Point mutations in a nanobody designed against ribosomal protein uL5

An arginine on one helix of the target met both CDR1 and CDR2 of the starting nanobody, hydrogen bonding to their backbones while lying against hydrophobic side chains. The target was large ribosomal subunit protein uL5 from Planctomycetota, and the binder was a 121-residue VHH.

Target sequence: MEKTTKPRLRKIYDEQVRSRLKNDFNLGNVMQIPRLKKITVNMGLGVEAKDKRHLAAHTDELSKITSQKPMLQHARKSAATFKLRQGDPVGLKVTLRGERMWYFLDKLVNVAIPRIRDFNGIKPGFDRRGNFTFGLTDQTIFPEVKIDKVTRQQGMDVCLTISGGSDDLSRAMLEGLGFPLKRKAQAKGKA

Starting binder sequence: QVQLVESGGGSVQAGGSLRLSCAASGVTLSTFRIGWFRQAPGKQREFVAAINFLGNRAYYADSVKGRFTITRDNAKNTMYLQMDSLKPEDTAVYYCNAEYVASDNPEYDYWGQGTQVTVSS

Computed backbone of the complex, before any changes:
């Protein structure tokens, strides 16, 4: 019995996606080939983070979703309009690398996103450096979150940090990994 | 210059099979996400199936899952839609589509002219 196994999507990247990107797009410099570096998941709780029950509940949810303990985020500046002071808890963050990153991506793409009702693909959110960010509105798309124990619907932002510096190549990498980007064409053409 | 040409359409009785082909000229499909759409009379065009540029992930509309299979043959610059267990509701004009994976620019998105599929009961 092997003591370790590669995550499925890492194997697909290593065996298929990387070589196809290099060859099909004529990438002579290895630094041009996009590589998934980390995934960052953020829950912006705002003033709800001051409620210890809500904070504990969302900490538990995110911990189960990512299999990693979230880091508590604090306000950088006071915001009287939102009743926030510098240092107040405002959110939760998890940074995923290595195998946990690949397992989370596989769950996201193949388990959670398919549970989104009326899903039309994820709109591209590239940052001109090849990184991709998108939002999820409902944590219950993850099977680890039990619907009967949910006190509040809580969204999260997912950021994929990708090397190579090119939005276009990062898009191609994500397509090869099965990431469901929204199609540019819907119902076009002559009929 | 760039053309996608569908073929393999026709008439068939319910329960039958057809295999659609989409051949490309003037462009190499290997870096394209490719798919099939259909439009029945009086209805909007709807998604049927797509396959990513690697050929390792296919997507299907719920109405065709288990009955249709999309494949690609990059060496022949051609994609295929195998349609089994056809129903009268599958009657439509079928269009192939190719979207370049490394750009949002719609100038790199191509459509075929369509092929008619008619399924009689």
């Amino acid at each position: 019995m092997e003591k370790t196994t590669k995550p499925r999507l890492r194997k697909i990247y290593d065996e298929q996606v990387r070589s196809r990107l290099k060859n099909d797009f004529n990438l002579g410099n290895v630094m041009q080939i996009p590589r998934l570096k980390k995934i960052t998941v953020n829950m912006g709780l705002g003033v709800e983070a001051k409620d210890k029950r809500h904070l504990a509940a969302h900490t538990d949810e995110l911990s189960k979703i990512t299999s990693q303990k979230p880091m508590l985020q604090h306000a950088r500046k006071s915001a009287a309009t939102f009743k926030l002071r510098q240092g107040d808890p405002v959110g939760l963050k998890v940074t995923l690398r290595g195998e946990r990153m690949w397992y989370f991506l596989d769950k996201l793409v193949n388990v959670a996103i398919p549970r989104i009702r009326d899903f039309n693909g994820i709109k591209p959110g590239f940052d001109r450096r090849g990184n991709f960010t998108f939002g999820l509105t409902d944590q219950t798309i993850f099977p680890e979150v039990k619907i009967d124990k949910v006190t509040r619907q809580q969204g999260m932002d997912v950021c994929l940090t990708i090397s190579g510096g090119s939005d276009d190549l990062s898009r191609a990498m994500l397509e090869g990994l099965g990431f469901p980007l929204k199609r540019k064409a819907q119902a076009k053409g002559k009929a | 210059q760039v053309q996608l040409v569908e073929s393999g359409g026709g008439s068939v009785q319910a329960g039958g099979s057809l295999r659609l082909s989409c051949a490309a000229s003037g462009v190499t499909l290997s870096t394209f996400r490719i798919g099939w759409f259909r439009q029945a009379p009086g209805k909007q065009r709807e998604f049927v199936a797509a396959i990513n540029f690697l050929g390792n992930r296919a997507y299907y509309a719920d109405s065709v899952k288990g009955r249709f299979t999309i494949t690609r043959d990059n060496a022949k610059n051609t994609m295929y839609l195998q349609m089994d267990s056809l129903k009268p509701e599958d009657t439509a004009v079928y269009y192939c589509n190719a979207e370049y994976v490394a750009s949002d620019n719609p100038e790199y998105d191509y459509w075929g002219q369509g092929t008619q599929v008619t399924v009689s009961s």

Residues were numbered sequentially along each chain, without an antibody numbering scheme. The arginine, target Arg20, shared its helix with Gln16, Val17, Asp24 and Phe25. The site continued across a second target helix, bearing Asp168, Arg171, Ala172, Glu175 and Gly176, to a basic tail containing Arg183 and Lys184. All structures were computed, and each mutation's effect was inferred from the predicted interface rather than measured. Each design was made from the current lead, initially the starting sequence.

Design 1. Mutation p.Arg33His replaced a CDR1 arginine that formed a salt bridge with target Glu175, hydrogen bonded to the backbone of target Leu181 and touched target Arg183 despite their like charges. In the prediction, the variant behaved as a severely compromised binder. It could not be placed reliably on the target. Histidine, shorter and mostly neutral, probably could not reproduce the arginine's polar contacts.

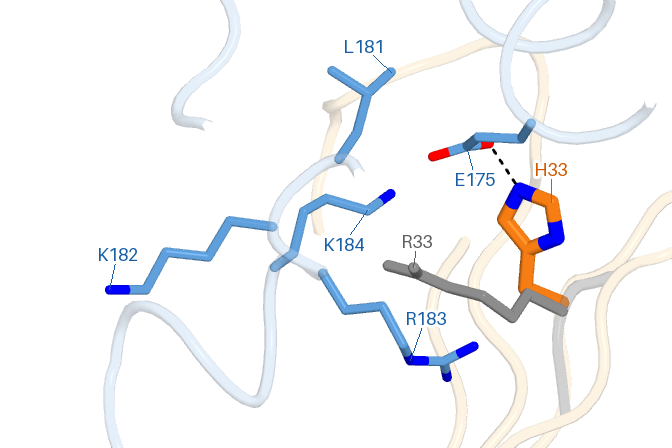
Mutation p.Arg33His, with the old side chain in gray, the new one in orange, and target Glu175 and Leu181 to Lys184 in blue. Only one of the repeated predictions is pictured each time, with dashes for its possible hydrogen bonds; some don't hold up in repeat predictions, and the text doesn't count them.

Design 2. Mutation p.Arg33Trp put a large aromatic group in place of the same arginine, beside target Glu175 and Arg183. Judged against the current lead, it conferred diminished predicted binding. The binder's position was again uncertain, so no new contacts could be assigned. Bulk alone appeared to be no substitute for a flexible, charged side chain.

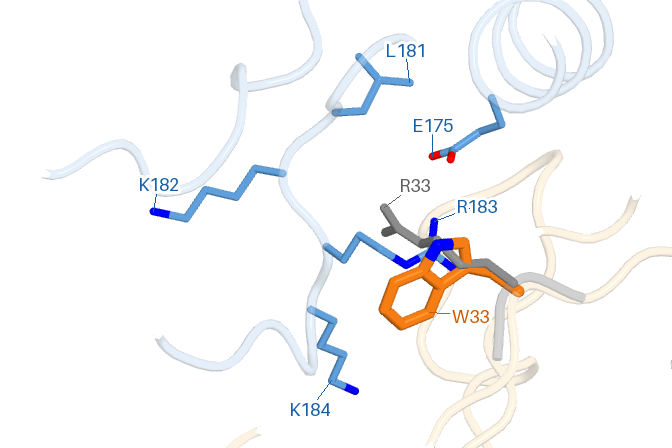
Mutation p.Arg33Trp, shown with target Glu175, Leu181 and Arg183.

Design 3. Mutation p.Phe53Leu altered a CDR2 residue that rested against target Arg20, Ala172, Glu175 and Gly176, with its backbone hydrogen bonded to Arg20. With leucine, computed binding came out much weaker than for the current lead. No dependable arrangement of the complex emerged. The phenylalanine had spanned both helices, and a smaller, nonplanar side chain may have filled that space poorly.

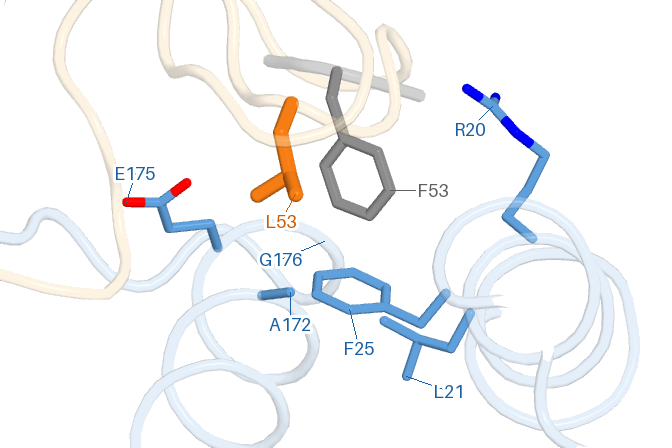
Mutation p.Phe53Leu among target Arg20, Leu21, Phe25, Ala172, Glu175 and Gly176.

Design 4. Mutation p.Arg33Asn exchanged the CDR1 partner of target Glu175, Leu181 and Arg183 for a short amide. The variant was set against the current lead, and its predicted binding was found to be inferior. Asn33 hydrogen bonded to target Glu175, and binder framework residues Phe37 and Phe47 gained contact with target Gln186. These additions apparently did not compensate for losing the salt bridge and the bond to the target backbone.

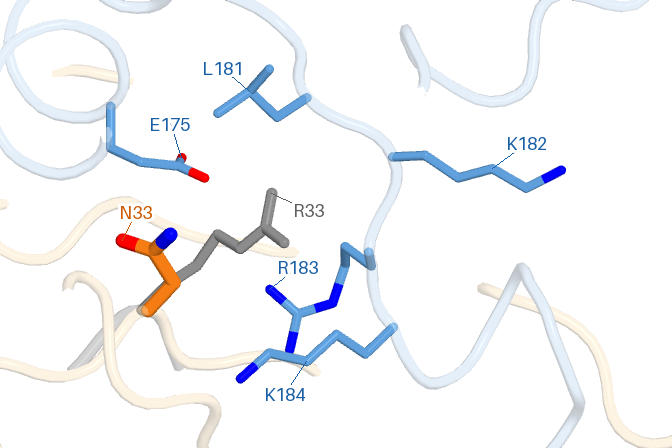
Mutation p.Arg33Asn, shown with target Glu175, Leu181 and Arg183.

Design 5. Mutation p.Asp104Gln neutralized and lengthened a CDR3 residue that formed a salt bridge with target Arg171. As modelled, the variant behaved as an improved binder, and it became the current lead. Gln104 hydrogen bonded to target Arg171, while the backbones of binder Tyr100 and Val101 gained hydrogen bonds to target Arg171 and the Ala172 backbone, respectively. Binder Asn56 lost its bond to target Gln16. Better seating of CDR3 along the helix may have outweighed the lost charge pair.

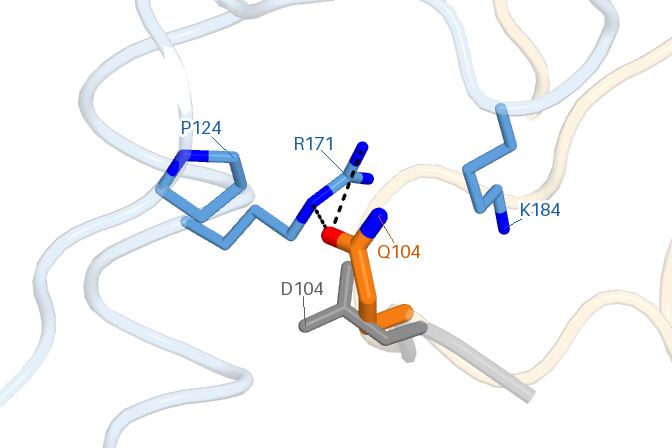
Mutation p.Asp104Gln beside target Pro124, Arg171 and Lys184.

Design 6. Mutation p.Ser103Arg enlarged a CDR3 residue whose backbone hydrogen bonded to target Arg171 and Lys184. Relative to the current lead, it conferred greatly diminished predicted binding. The complex was too uncertain for contacts to be read. A long cationic side chain near these basic target residues plausibly brought repulsion, crowding or both.

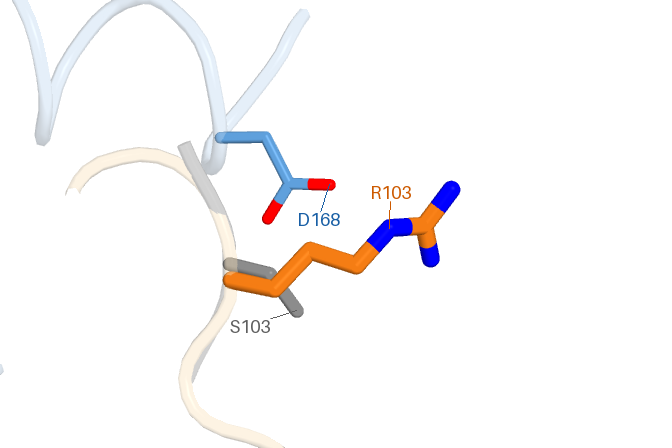
Mutation p.Ser103Arg, shown with target Asp168.

Design 7. Mutation p.Asn52Thr changed a CDR2 residue that, in the current lead, only grazed target Glu175 and Gly176. With threonine, predicted binding came out weaker. Thr52 made similarly marginal contact with target Glu175 and Gly178. Binder Asn56, Tyr59 and Trp111 gained contacts with target Gly176, Pro180 and Gln186, respectively, but the binder's Tyr100 backbone lost its bond to target Arg171. The cost may therefore have arisen away from the mutated position.

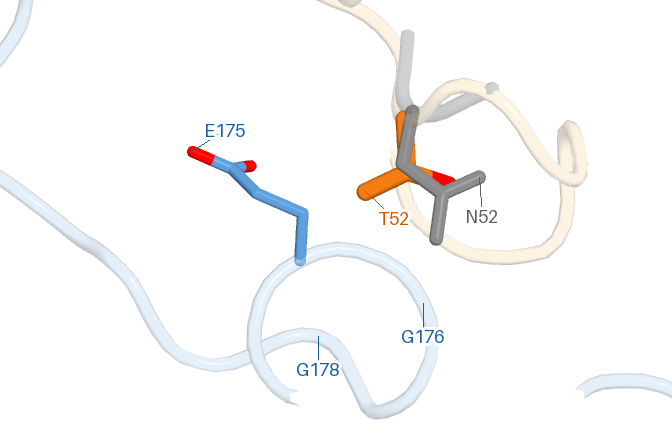
Mutation p.Asn52Thr near target Glu175, Gly176 and Gly178.

Design 8. Mutation p.Leu54Ile moved the branch point of a CDR2 side chain that lay against target Arg20 and Gly176. When the variant was set against the current lead, its computed binding was far superior, and it was carried forward. Ile54 kept those contacts and added target Gln16 and Val17, while binder Asn56 recovered its hydrogen bond to target Gln16. Because the isomers are alike in size and hydrophobicity, a closer fit to the helix was the likely explanation.

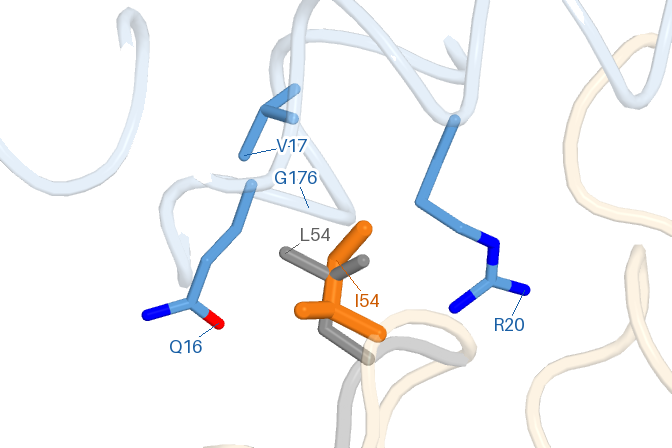
Mutation p.Leu54Ile beside target Gln16, Val17, Arg20 and Gly176.

Design 9. Mutation p.Thr31Ile placed a larger, nonpolar side chain at a CDR1 position touching target Asp24 and Phe25. The variant was predicted to behave as a badly compromised binder. Ile31 touched the same residues, but in CDR3, binder Glu99 lost its salt bridge with target Arg183. That loss may have contributed, as may the removal of a polar group beside the target aspartate.

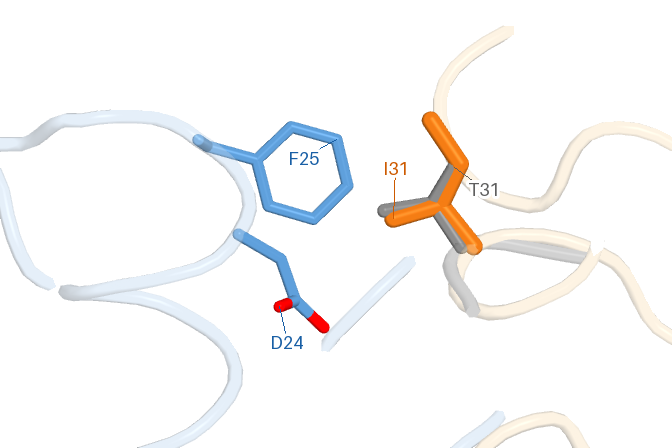
Mutation p.Thr31Ile beside target Asp24 and Phe25.

Design 10. Mutation p.Arg33Leu substituted an aliphatic residue for the CDR1 arginine, which now contacted target Glu175 and Arg183 without a salt bridge. Judged against the current lead, it conferred sharply diminished modelled binding. Leu33 found no consistent partner, the binder shifted, and binder Tyr100 and Val101 lost backbone hydrogen bonds involving target Arg171, Ala172 and Lys184. Taken with the histidine, tryptophan and asparagine designs, this suggested that arginine's combination of reach and polarity helped position the binder.

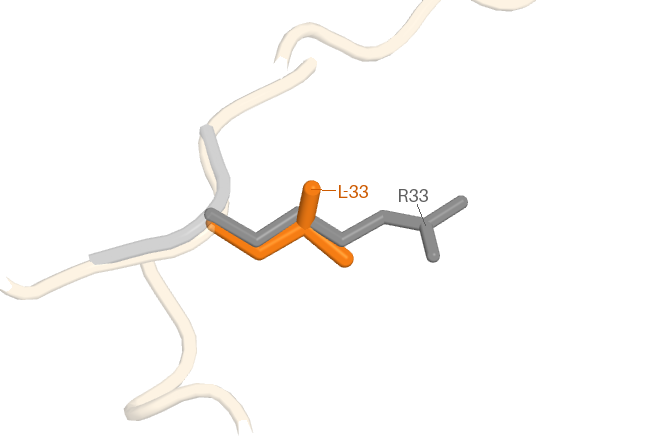
Mutation p.Arg33Leu, with the previous binder superimposed on the new pose and no target residue near enough to be drawn.

Design 11. Mutation p.Thr31Arg introduced a long, basic side chain where the CDR1 threonine met target Asp24 and Phe25. With arginine, predicted binding came out stronger, and this design became the current lead. Arg31 touched the same target residues, so the contacts alone did not explain the gain. Unlike isoleucine, arginine could have complemented the aspartate's charge, although no salt bridge was seen.

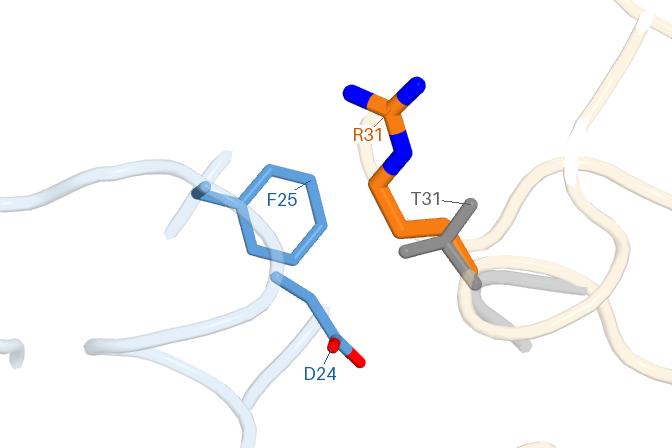
Mutation p.Thr31Arg beside target Asp24 and Phe25.

Design 12. Mutation p.Ala102His added a ring to a CDR3 residue nestled against target Phe25 and Asp168. Set against the current lead, the variant was found to be far inferior in predicted binding. His102 kept both neighbors, and binder Asn52 and Asn56 gained hydrogen bonds to the target backbone at Glu175 and Gly176. However, the backbones of binder Tyr100 and Val101 lost their bonds to target Arg171, suggesting that the extra bulk disturbed the loop.

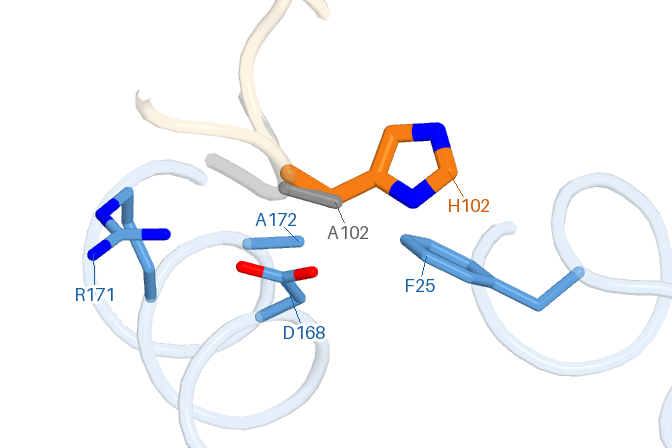
Mutation p.Ala102His among target Phe25, Asp168, Arg171 and Ala172.

Design 13. Mutation p.Asp109Tyr replaced a CDR3 aspartate that formed a salt bridge with target Lys184. In the prediction, the variant behaved as a heavily compromised binder. Tyr109 lay against target Lys184 and Lys188, but the salt bridge was gone. Binder Glu99 also lost contact with target Lys184, and binder Tyr100 its bond to target Arg171. Aromatic contact seemed a poor exchange for a negative charge facing the basic tail.

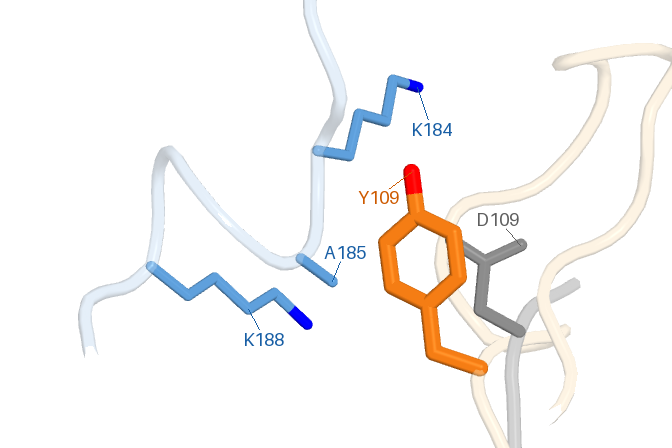
Mutation p.Asp109Tyr near target Lys184, Ala185 and Lys188.

Design 14. Mutation p.Ile54Val shortened the CDR2 side chain that touched target Gln16, Val17, Arg20 and Gly176. Compared with the current lead, it conferred greatly diminished computed binding. Val54 retained only the backbone hydrogen bond to target Arg20, and binder Tyr100 and Val101 lost theirs to target Arg171. Together with the leucine result, this implied that the position needed both beta-branching and isoleucine's length.

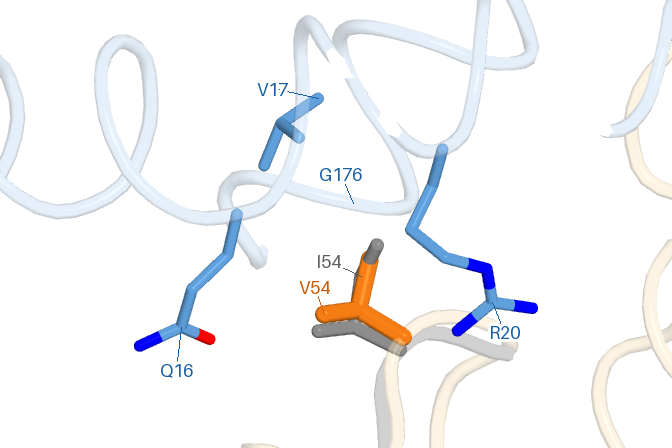
Mutation p.Ile54Val beside target Gln16, Val17, Arg20 and Gly176.

Design 15. Mutation p.Pro106Arg replaced a CDR3 proline that made only glancing contact with target Lys184. With arginine, predicted binding came out much weaker than for the current lead. Arg106 made no lasting contact with the target, and binder Gln104 no longer touched target Pro124. Proline may have held the loop in shape, and added positive charge near the basic tail may also have been unfavorable.

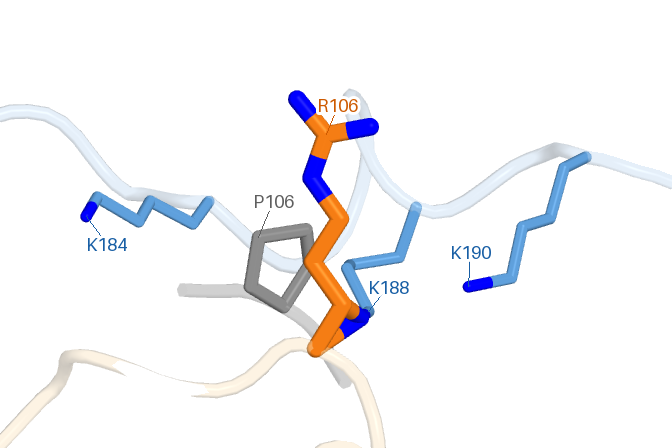
Mutation p.Pro106Arg, shown with target Lys184, Lys188 and Lys190.

The best design overall was design 11, which combined p.Thr31Arg, p.Leu54Ile and p.Asp104Gln. Its interface was modelled with confidence, and its predicted binding was far better than that of the starting nanobody.

Final binder sequence: QVQLVESGGGSVQAGGSLRLSCAASGVTLSRFRIGWFRQAPGKQREFVAAINFIGNRAYYADSVKGRFTITRDNAKNTMYLQMDSLKPEDTAVYYCNAEYVASQNPEYDYWGQGTQVTVSS

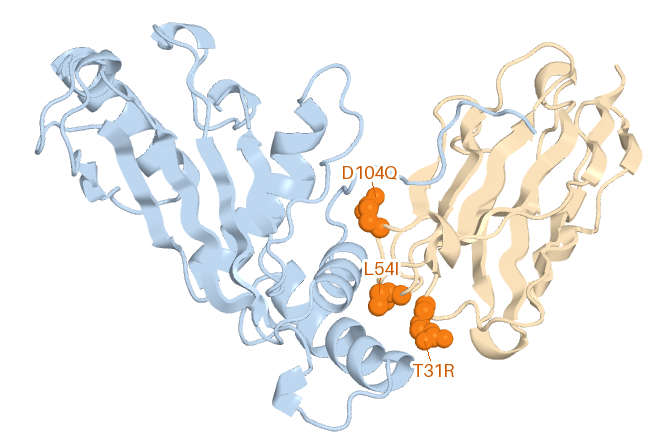
The final complex, with the target in pale blue, the binder in pale orange, and binder side chains Arg31, Ile54 and Gln104 as orange spheres.

Around target Arg20 and Gly176, the predictions favored precisely shaped hydrophobic residues in CDR2: phenylalanine over leucine at position 53, and isoleucine over leucine or valine at 54. In CDR1 they favored arginine at 31, beside target Asp24 and Phe25, and at 33, where every replacement tried fared worse despite the nearby like charge of target Arg183.

In CDR3 they favored a small residue at 102, serine over arginine at 103, neutral glutamine at 104 and proline at 106, a combination that accompanied backbone hydrogen bonding to target Arg171, Ala172 and Lys184. Acidic binder residues met the basic tail, with Asp109 paired to target Lys184 and Glu99, which was never mutated, to target Arg183. The predictions argued against isoleucine at binder position 31, threonine at 52, added bulk at 102, arginine at 103 or 106, and trading the charge at 109 for an aromatic ring.